Designing a nanobody against a DUF5615 family PIN-like protein

The target, a DUF5615 family PIN-like protein from Saprospirales: MLRFKLDENFSPSLTLKFKKRGFDAESVLDEKLSGSPDEDIFNICKLENRCLITLDLDFSNIIRFPADQTNGIIVVRPNRPANFEVMQTMTNLLLDQLSKNDPKGCLWILEPHQLRIRKPETE

The starting nanobody: QVQLVESGGGLVQAGGSLRLSCAASGSISSIGLAGWYRQAPGKQREVVATSINPDKSLYADSVKGRFTISRDNDKNTVDLQMNNLKPEDTADYYCRAALVFSDSGSEVYWGQGTQVTVSS

Predicted structure:
Amino acid sequence: MLRFKLDENFSPSLTLKFKKRGFDAESVLDEKLSGSPDEDIFNICKLENRCLITLDLDFSNIIRFPADQTNGIIVVRPNRPANFEVMQTMTNLLLDQLSKNDPKGCLWILEPHQLRIRKPETE
Amino acid sequence: QVQLVESGGGLVQAGGSLRLSCAASGSISSIGLAGWYRQAPGKQREVVATSINPDKSLYADSVKGRFTISRDNDKNTVDLQMNNLKPEDTADYYCRAALVFSDSGSEVYWGQGTQVTVSS
């Protein structure tokens, strides 16, 4: 079962969409983690064995946040203001990609028209 | 100046116990999110335990059931009780914590580290 941690930009209703697809999903809001430094969020996800889903592009820095030591990091980039409708669309795109690909050890950058995946180096 | 000071490291036989303590020195209101990290020679620093809030602590799989993180809000300390130590626990141990100040700010600090050596 894929397990996720969603940042505060994902509403409770969007977190529920992950759960209805059979994923074990939690939000940083559920653990009062909003405003925590990025390094703490990264390490909490690592300790919980959860793939991080975030809108914060800082998590794409593989030196600071080596995704290959984790269950994955997914950075969602709507490329426009993230209102409810935009987030619904991006969440549906992400759920569709998760039905096809396992994010473990990978960095994903999801945009409206493309998904870029950085896979772990072999060995 | 405000800083975190670790103590309690040393040499211990396999199967033994140590208690590490991380104390905030200086004027702070409280300790927020806090954790213990370790770095063995030639390896990357790794998170060992995190106290997210008073009700929730997380542990690396390699230490679950053996290590316990705890807080003392009166002393502004965050401790790591390490039981049933193994040679692979040998490392420099570091405290990292958000320190909350009375003017409503908080900042993250690292300690300078304390060495733990577990002999077989």

The site centres on the target's helical residues D40, N43, I44, L47 and E48, with E31, L33, S36 and P37 nearby. At the start, the binder's L33 in CDR1 packs against D40, and R96 in CDR3 forms a salt bridge to it. From CDR2, I52 rests on I44, L58 covers I44, L47 and E48, and K56 pairs with E31 and E48. In the framework, V47 lies against N43 and L47, while Y37 and Q44 hydrogen-bond to N43 and Q69 respectively. Numbering is sequential along each chain, not by an antibody scheme. All structures and binding effects here are computed, not measured.

The first round swaps L to I at position 33 and A to S at position 98, and is predicted to improve binding. The binder's I33 packs on the target's D40 just as leucine did, and position 98 has no steady contact either way, so the contacts don't explain the gain. This design becomes the incumbent, the running best on which the next swaps are made.

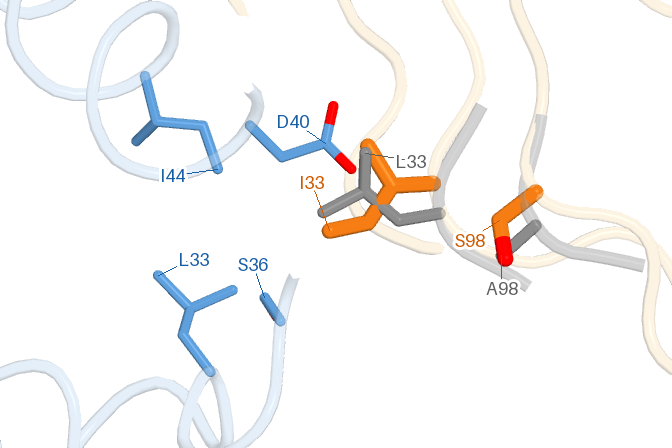
L to I at 33 and A to S at 98, with target L33, S36, D40 and I44; old side chains are gray, new ones orange and target residues blue. The close-ups each come from a single predicted structure, whose polar contacts are dashed; the text follows the consensus of the predictions, so the two can differ.

Next come I to L at position 33 and S to T at position 57, with predicted binding about unchanged. Leucine resumes its place on the target's D40, and 57 makes no lasting contact. Unless the swaps offset each other, the two isomers seem much alike here. The incumbent stays.

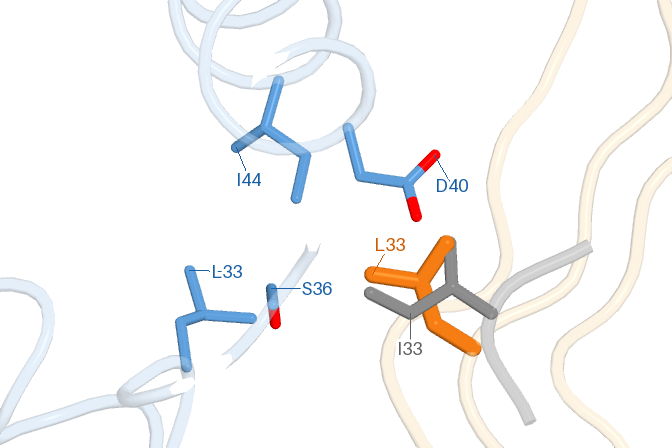
I to L at 33, with target L33, S36, D40 and I44.

Swapping L to R at position 58 and Y to D at position 59 is predicted to impair binding. The binder's L58 covered I44, L47 and E48, and Y59 grazed L47, but the variant cannot be placed reliably. Charges may be unwelcome beside this largely hydrophobic patch, though neither swap can be singled out. Both are dropped.

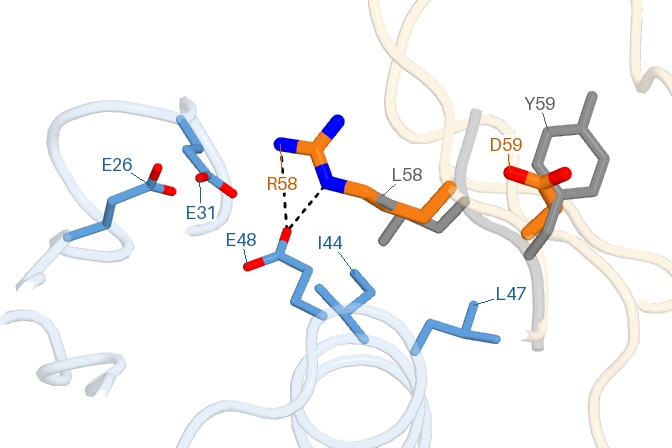
L to R at 58 and Y to D at 59, with target E26, E31, I44, L47 and E48.

With T to I at position 50 and D to E at position 103, predicted binding improves greatly. The binder's T50 only brushed L47, whereas I50 packs against N43, I44 and L47. Position 103 has no steady contact before or after, and the binder's Y37 loses its hydrogen bond to N43. A larger, nonpolar side chain filling space against the helix is the likely explanation, although it isn't tested alone. Both swaps enter the incumbent.

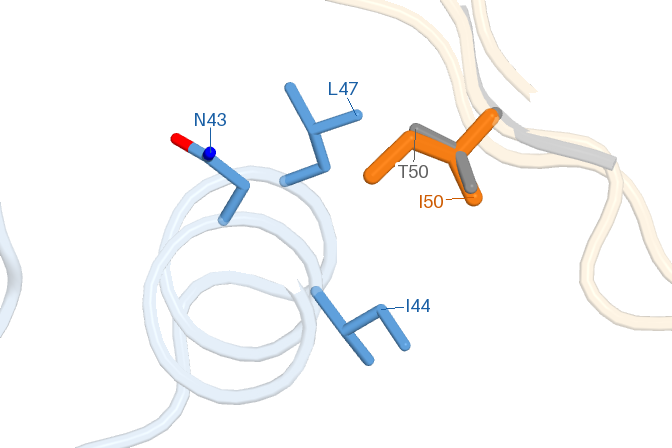
T to I at 50, with target N43, I44 and L47.

The pair L to M at position 58 and R to N at position 96 is predicted to impair binding severely. No trustworthy pose emerges. Asparagine is short and neutral, so it cannot reproduce the salt bridge to the target's D40, and flexible methionine may fit I44 and L47 less snugly than leucine. The incumbent holds.

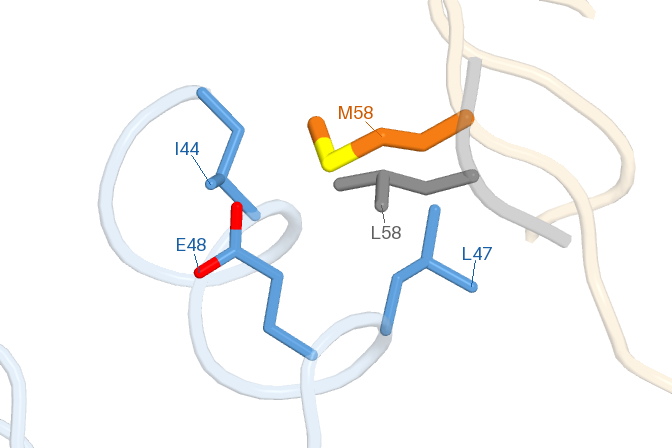
L to M at 58, with target I44, L47 and E48.

For I to R at position 33 with Y to H at position 59, the prediction is that binding is badly impaired. The binder's I33 sat on D40 and Y59 at the edge of L47, and the new arrangement is too uncertain to read. An arginine near an aspartate looks attractive on paper, but D40 already has R96 as a partner and may not accommodate another. Neither swap is kept.

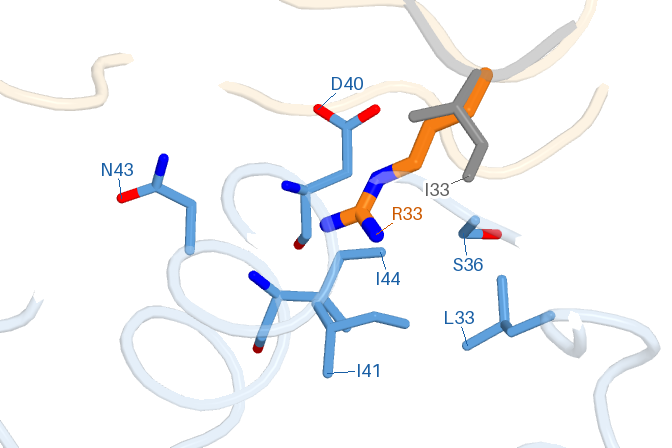
I to R at 33, laid onto the earlier design's pose, with target L33, S36, D40, I41, N43 and I44.

A round of I to L at position 33 and I to L at position 50 is predicted to impair binding. The binder's L33 packs on I44 as well as D40, and L50 meets the same N43, I44 and L47, so no lost contact accounts for it. Since leucine at 33 seemed neutral earlier, I suspect that isoleucine's beta-branched shape fits better at 50. Both isoleucines stay.

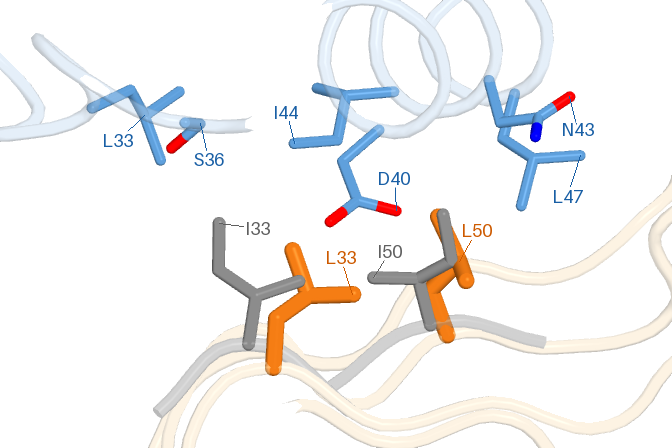
I to L at 50 and at 33, with target L33, S36, D40, N43, I44 and L47.

On its own, R to K at position 96 is predicted to impair binding. Lysine still forms a salt bridge with the target's D40, so charge is apparently only part of the requirement. Arginine's flat guanidinium can engage both carboxylate oxygens at once, which may be why it does better. R96 remains.

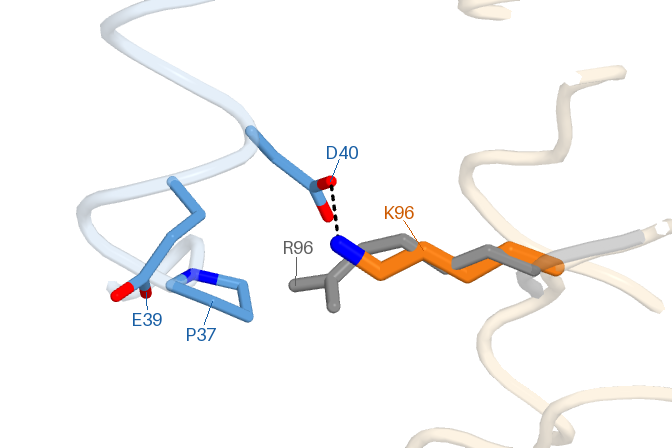
R to K at 96, with target P37, E39 and D40.

Predicted binding is impaired by I to N at position 33. Asparagine trades packing on D40 for hydrogen bonds to the target's S36 and D40, and the binder's I52 picks up the target's L33. The polar bonds probably fail to repay the lost packing and the water they displace. The swap is discarded.

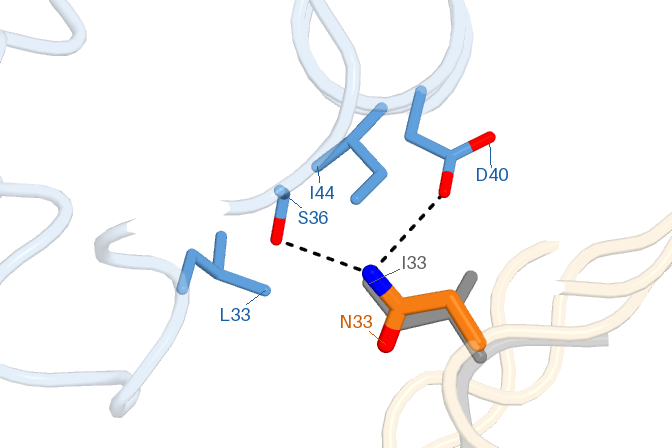
I to N at 33, with target L33, S36, D40 and I44.

Changing L to I at position 58 is predicted to impair binding. The side chain still lies on the target's I44, L47 and E48, so the contacts offer no explanation. Branching closer to the backbone may simply fit this spot less well. The incumbent keeps L58.

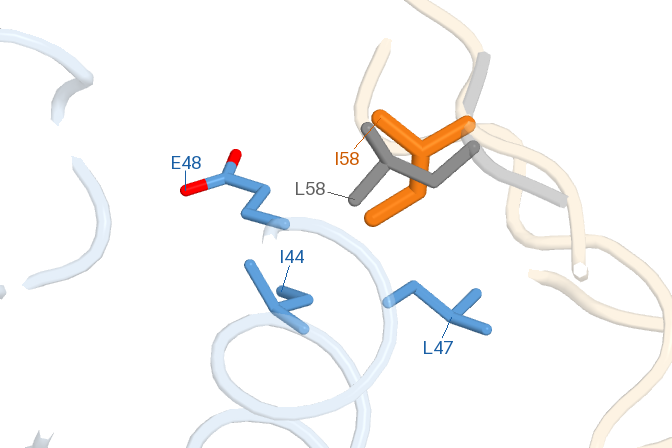
L to I at 58, with target I44, L47 and E48.

Together, I to L at position 33 and Y to W at position 59 are predicted to impair binding. The binder's L33 packs on D40 as before, and tryptophan, for all its bulk, only skims L47, as tyrosine did. The earlier neutral round with leucine points tentatively to W59, but the contacts show no cause. Both are set aside.

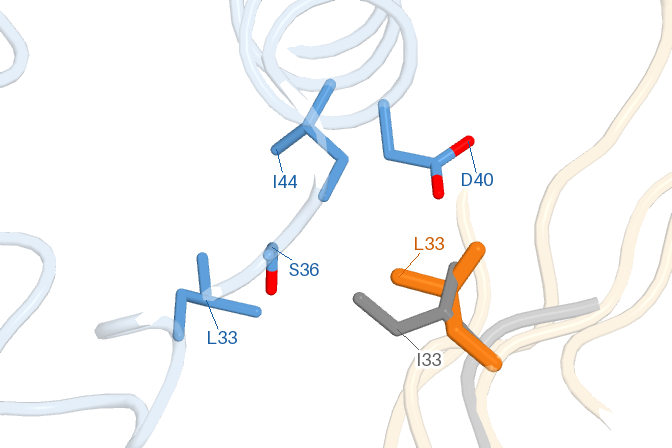
I to L at 33, with target L33, S36, D40 and I44.

Binding is predicted to be heavily impaired by I to G at position 33 with R to S at position 96. Glycine makes only glancing contact with the target's S36, P37 and D40, and serine replaces the salt bridge with a hydrogen bond to D40. The binder's Y37 gains hydrogen bonds to D40 and the backbone of E39 and D40, while I50 slips off L47. These new bonds appear a poor substitute for the lost bulk and charge. The incumbent stands.

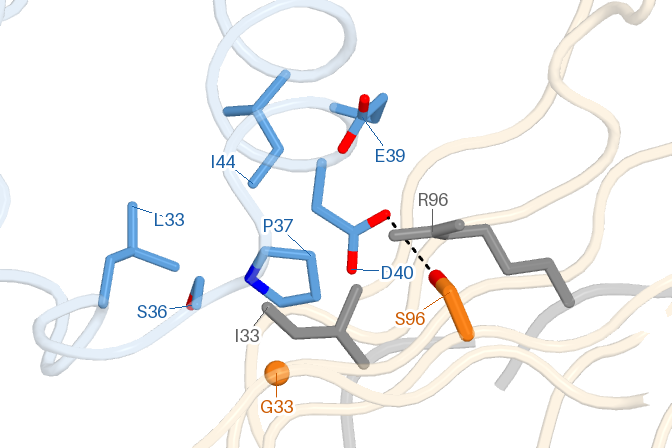
I to G at 33 and R to S at 96, with target L33, S36, P37, E39, D40 and I44.

The combination of I to T at position 33 and Y to L at position 59 is predicted to impair binding. Threonine keeps the beta branch but hardly reaches the target's L33 and D40, and L59 remains marginal to L47. Thinner packing at 33 is a plausible cause, though 59 may contribute. Neither is carried forward.

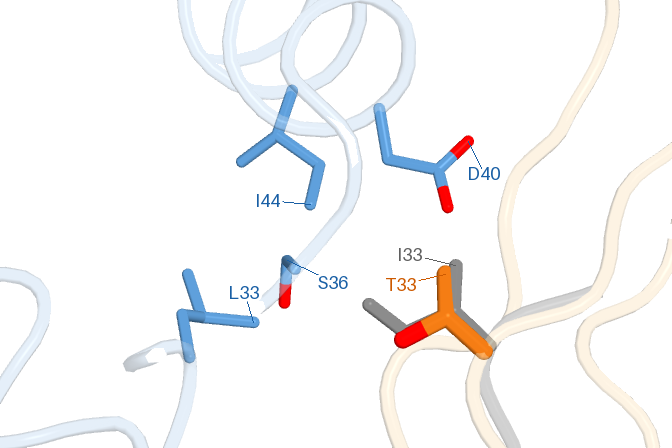
I to T at 33, with target L33, S36, D40 and I44.

Swapping R to E at position 96 is predicted to impair binding sharply. The salt bridge gives way to a carboxylate close to the target's D40, where repulsion is expected. The binder's Y37 regains its hydrogen bond to N43, evidently without compensating. Arginine is retained.

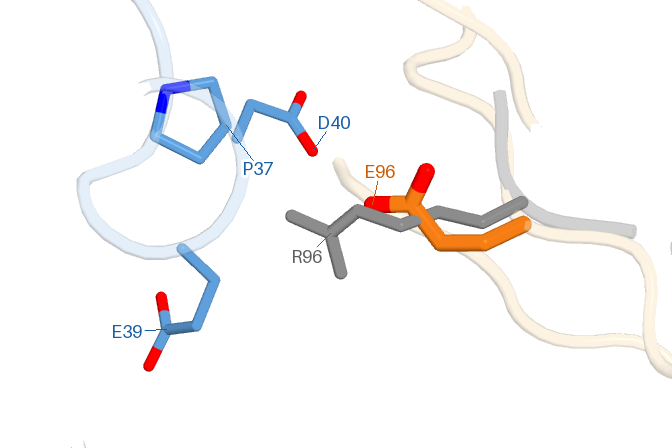
R to E at 96, with target P37, E39 and D40.

The single swap I to Y at position 33 is predicted to improve binding. Where isoleucine packed only on D40, tyrosine spreads across the target's L33, S36 and D40 and also hydrogen-bonds to D40. Elsewhere in the binder, I52 gains packing on E31, K56 a salt bridge to E26, and R96 packing on D40. Tyrosine seems to succeed by offering a polar bond along with a broad packing surface, which asparagine lacked. This is the new incumbent.

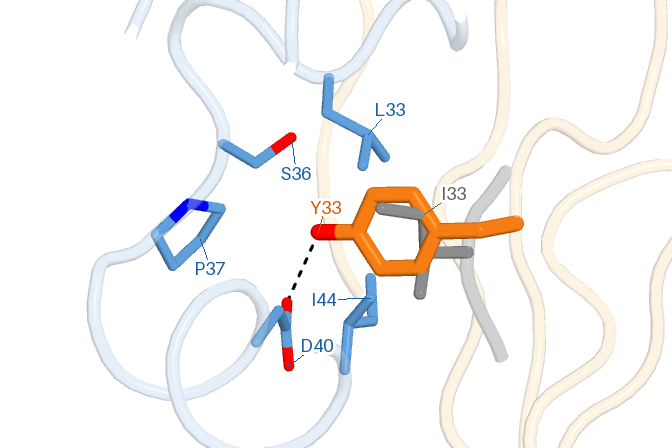
I to Y at 33, with target L33, S36, P37, D40 and I44.

With I to L at position 52 and K to R at position 56, predicted binding is essentially level. The binder's L52 keeps I44 but exchanges E31 for the target's L33, and L58 loses contact with I44. R56 reproduces lysine's salt bridges to E26, E31 and E48, along with its proximity to the like-charged K5. This acidic cluster seems to accept either base, and the incumbent is unchanged.

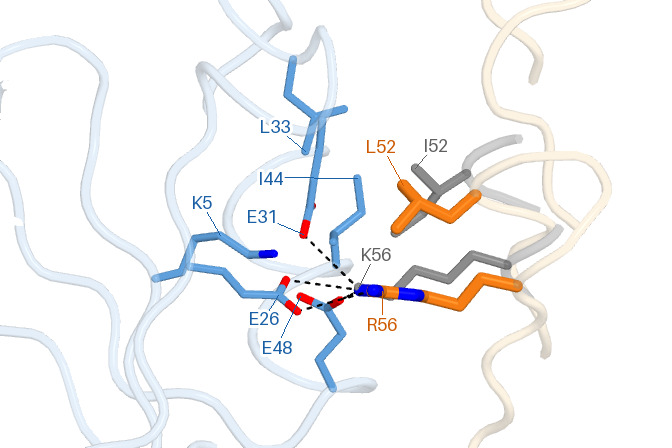
K to R at 56 and I to L at 52, with target K5, E26, E31, L33, I44 and E48.

The best design overall carries Y33, I50, S98 and E103. It has a confidently modelled interface and is predicted to bind far better than the start: QVQLVESGGGLVQAGGSLRLSCAASGSISSIGYAGWYRQAPGKQREVVAISINPDKSLYADSVKGRFTISRDNDKNTVDLQMNNLKPEDTADYYCRASLVFSESGSEVYWGQGTQVTVSS

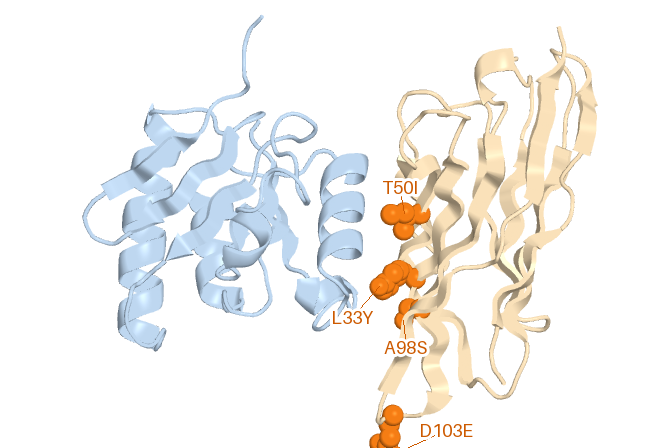
The final complex, with the target pale blue, the binder pale orange and side chains that differ from the start as orange spheres.

For this target, the predictions favor a binder that surrounds D40 and covers the neighbouring helix face. D40 is best served by arginine at binder position 96 and tyrosine at 33, combining a salt bridge, a hydrogen bond and broad packing. The target's N43, I44 and L47 suit aliphatic side chains of particular shapes: isoleucine at 50 and leucine at 58, supported by the binder's V47 and I52. A positive residue at 56 meets E26, E31 and E48, and the binder's V108 rests on the target's P37.

The predictions argue against giving up arginine at 96, especially for an acid, against small or short polar residues at 33, and against assuming that leucine and isoleucine are interchangeable at 50 or 58. The binder's Y59 is best left alone, since every design that changed it fared worse, although always alongside another swap. S98 and E103 arrive in favorable rounds but make no steady contact, so their own value is unknown.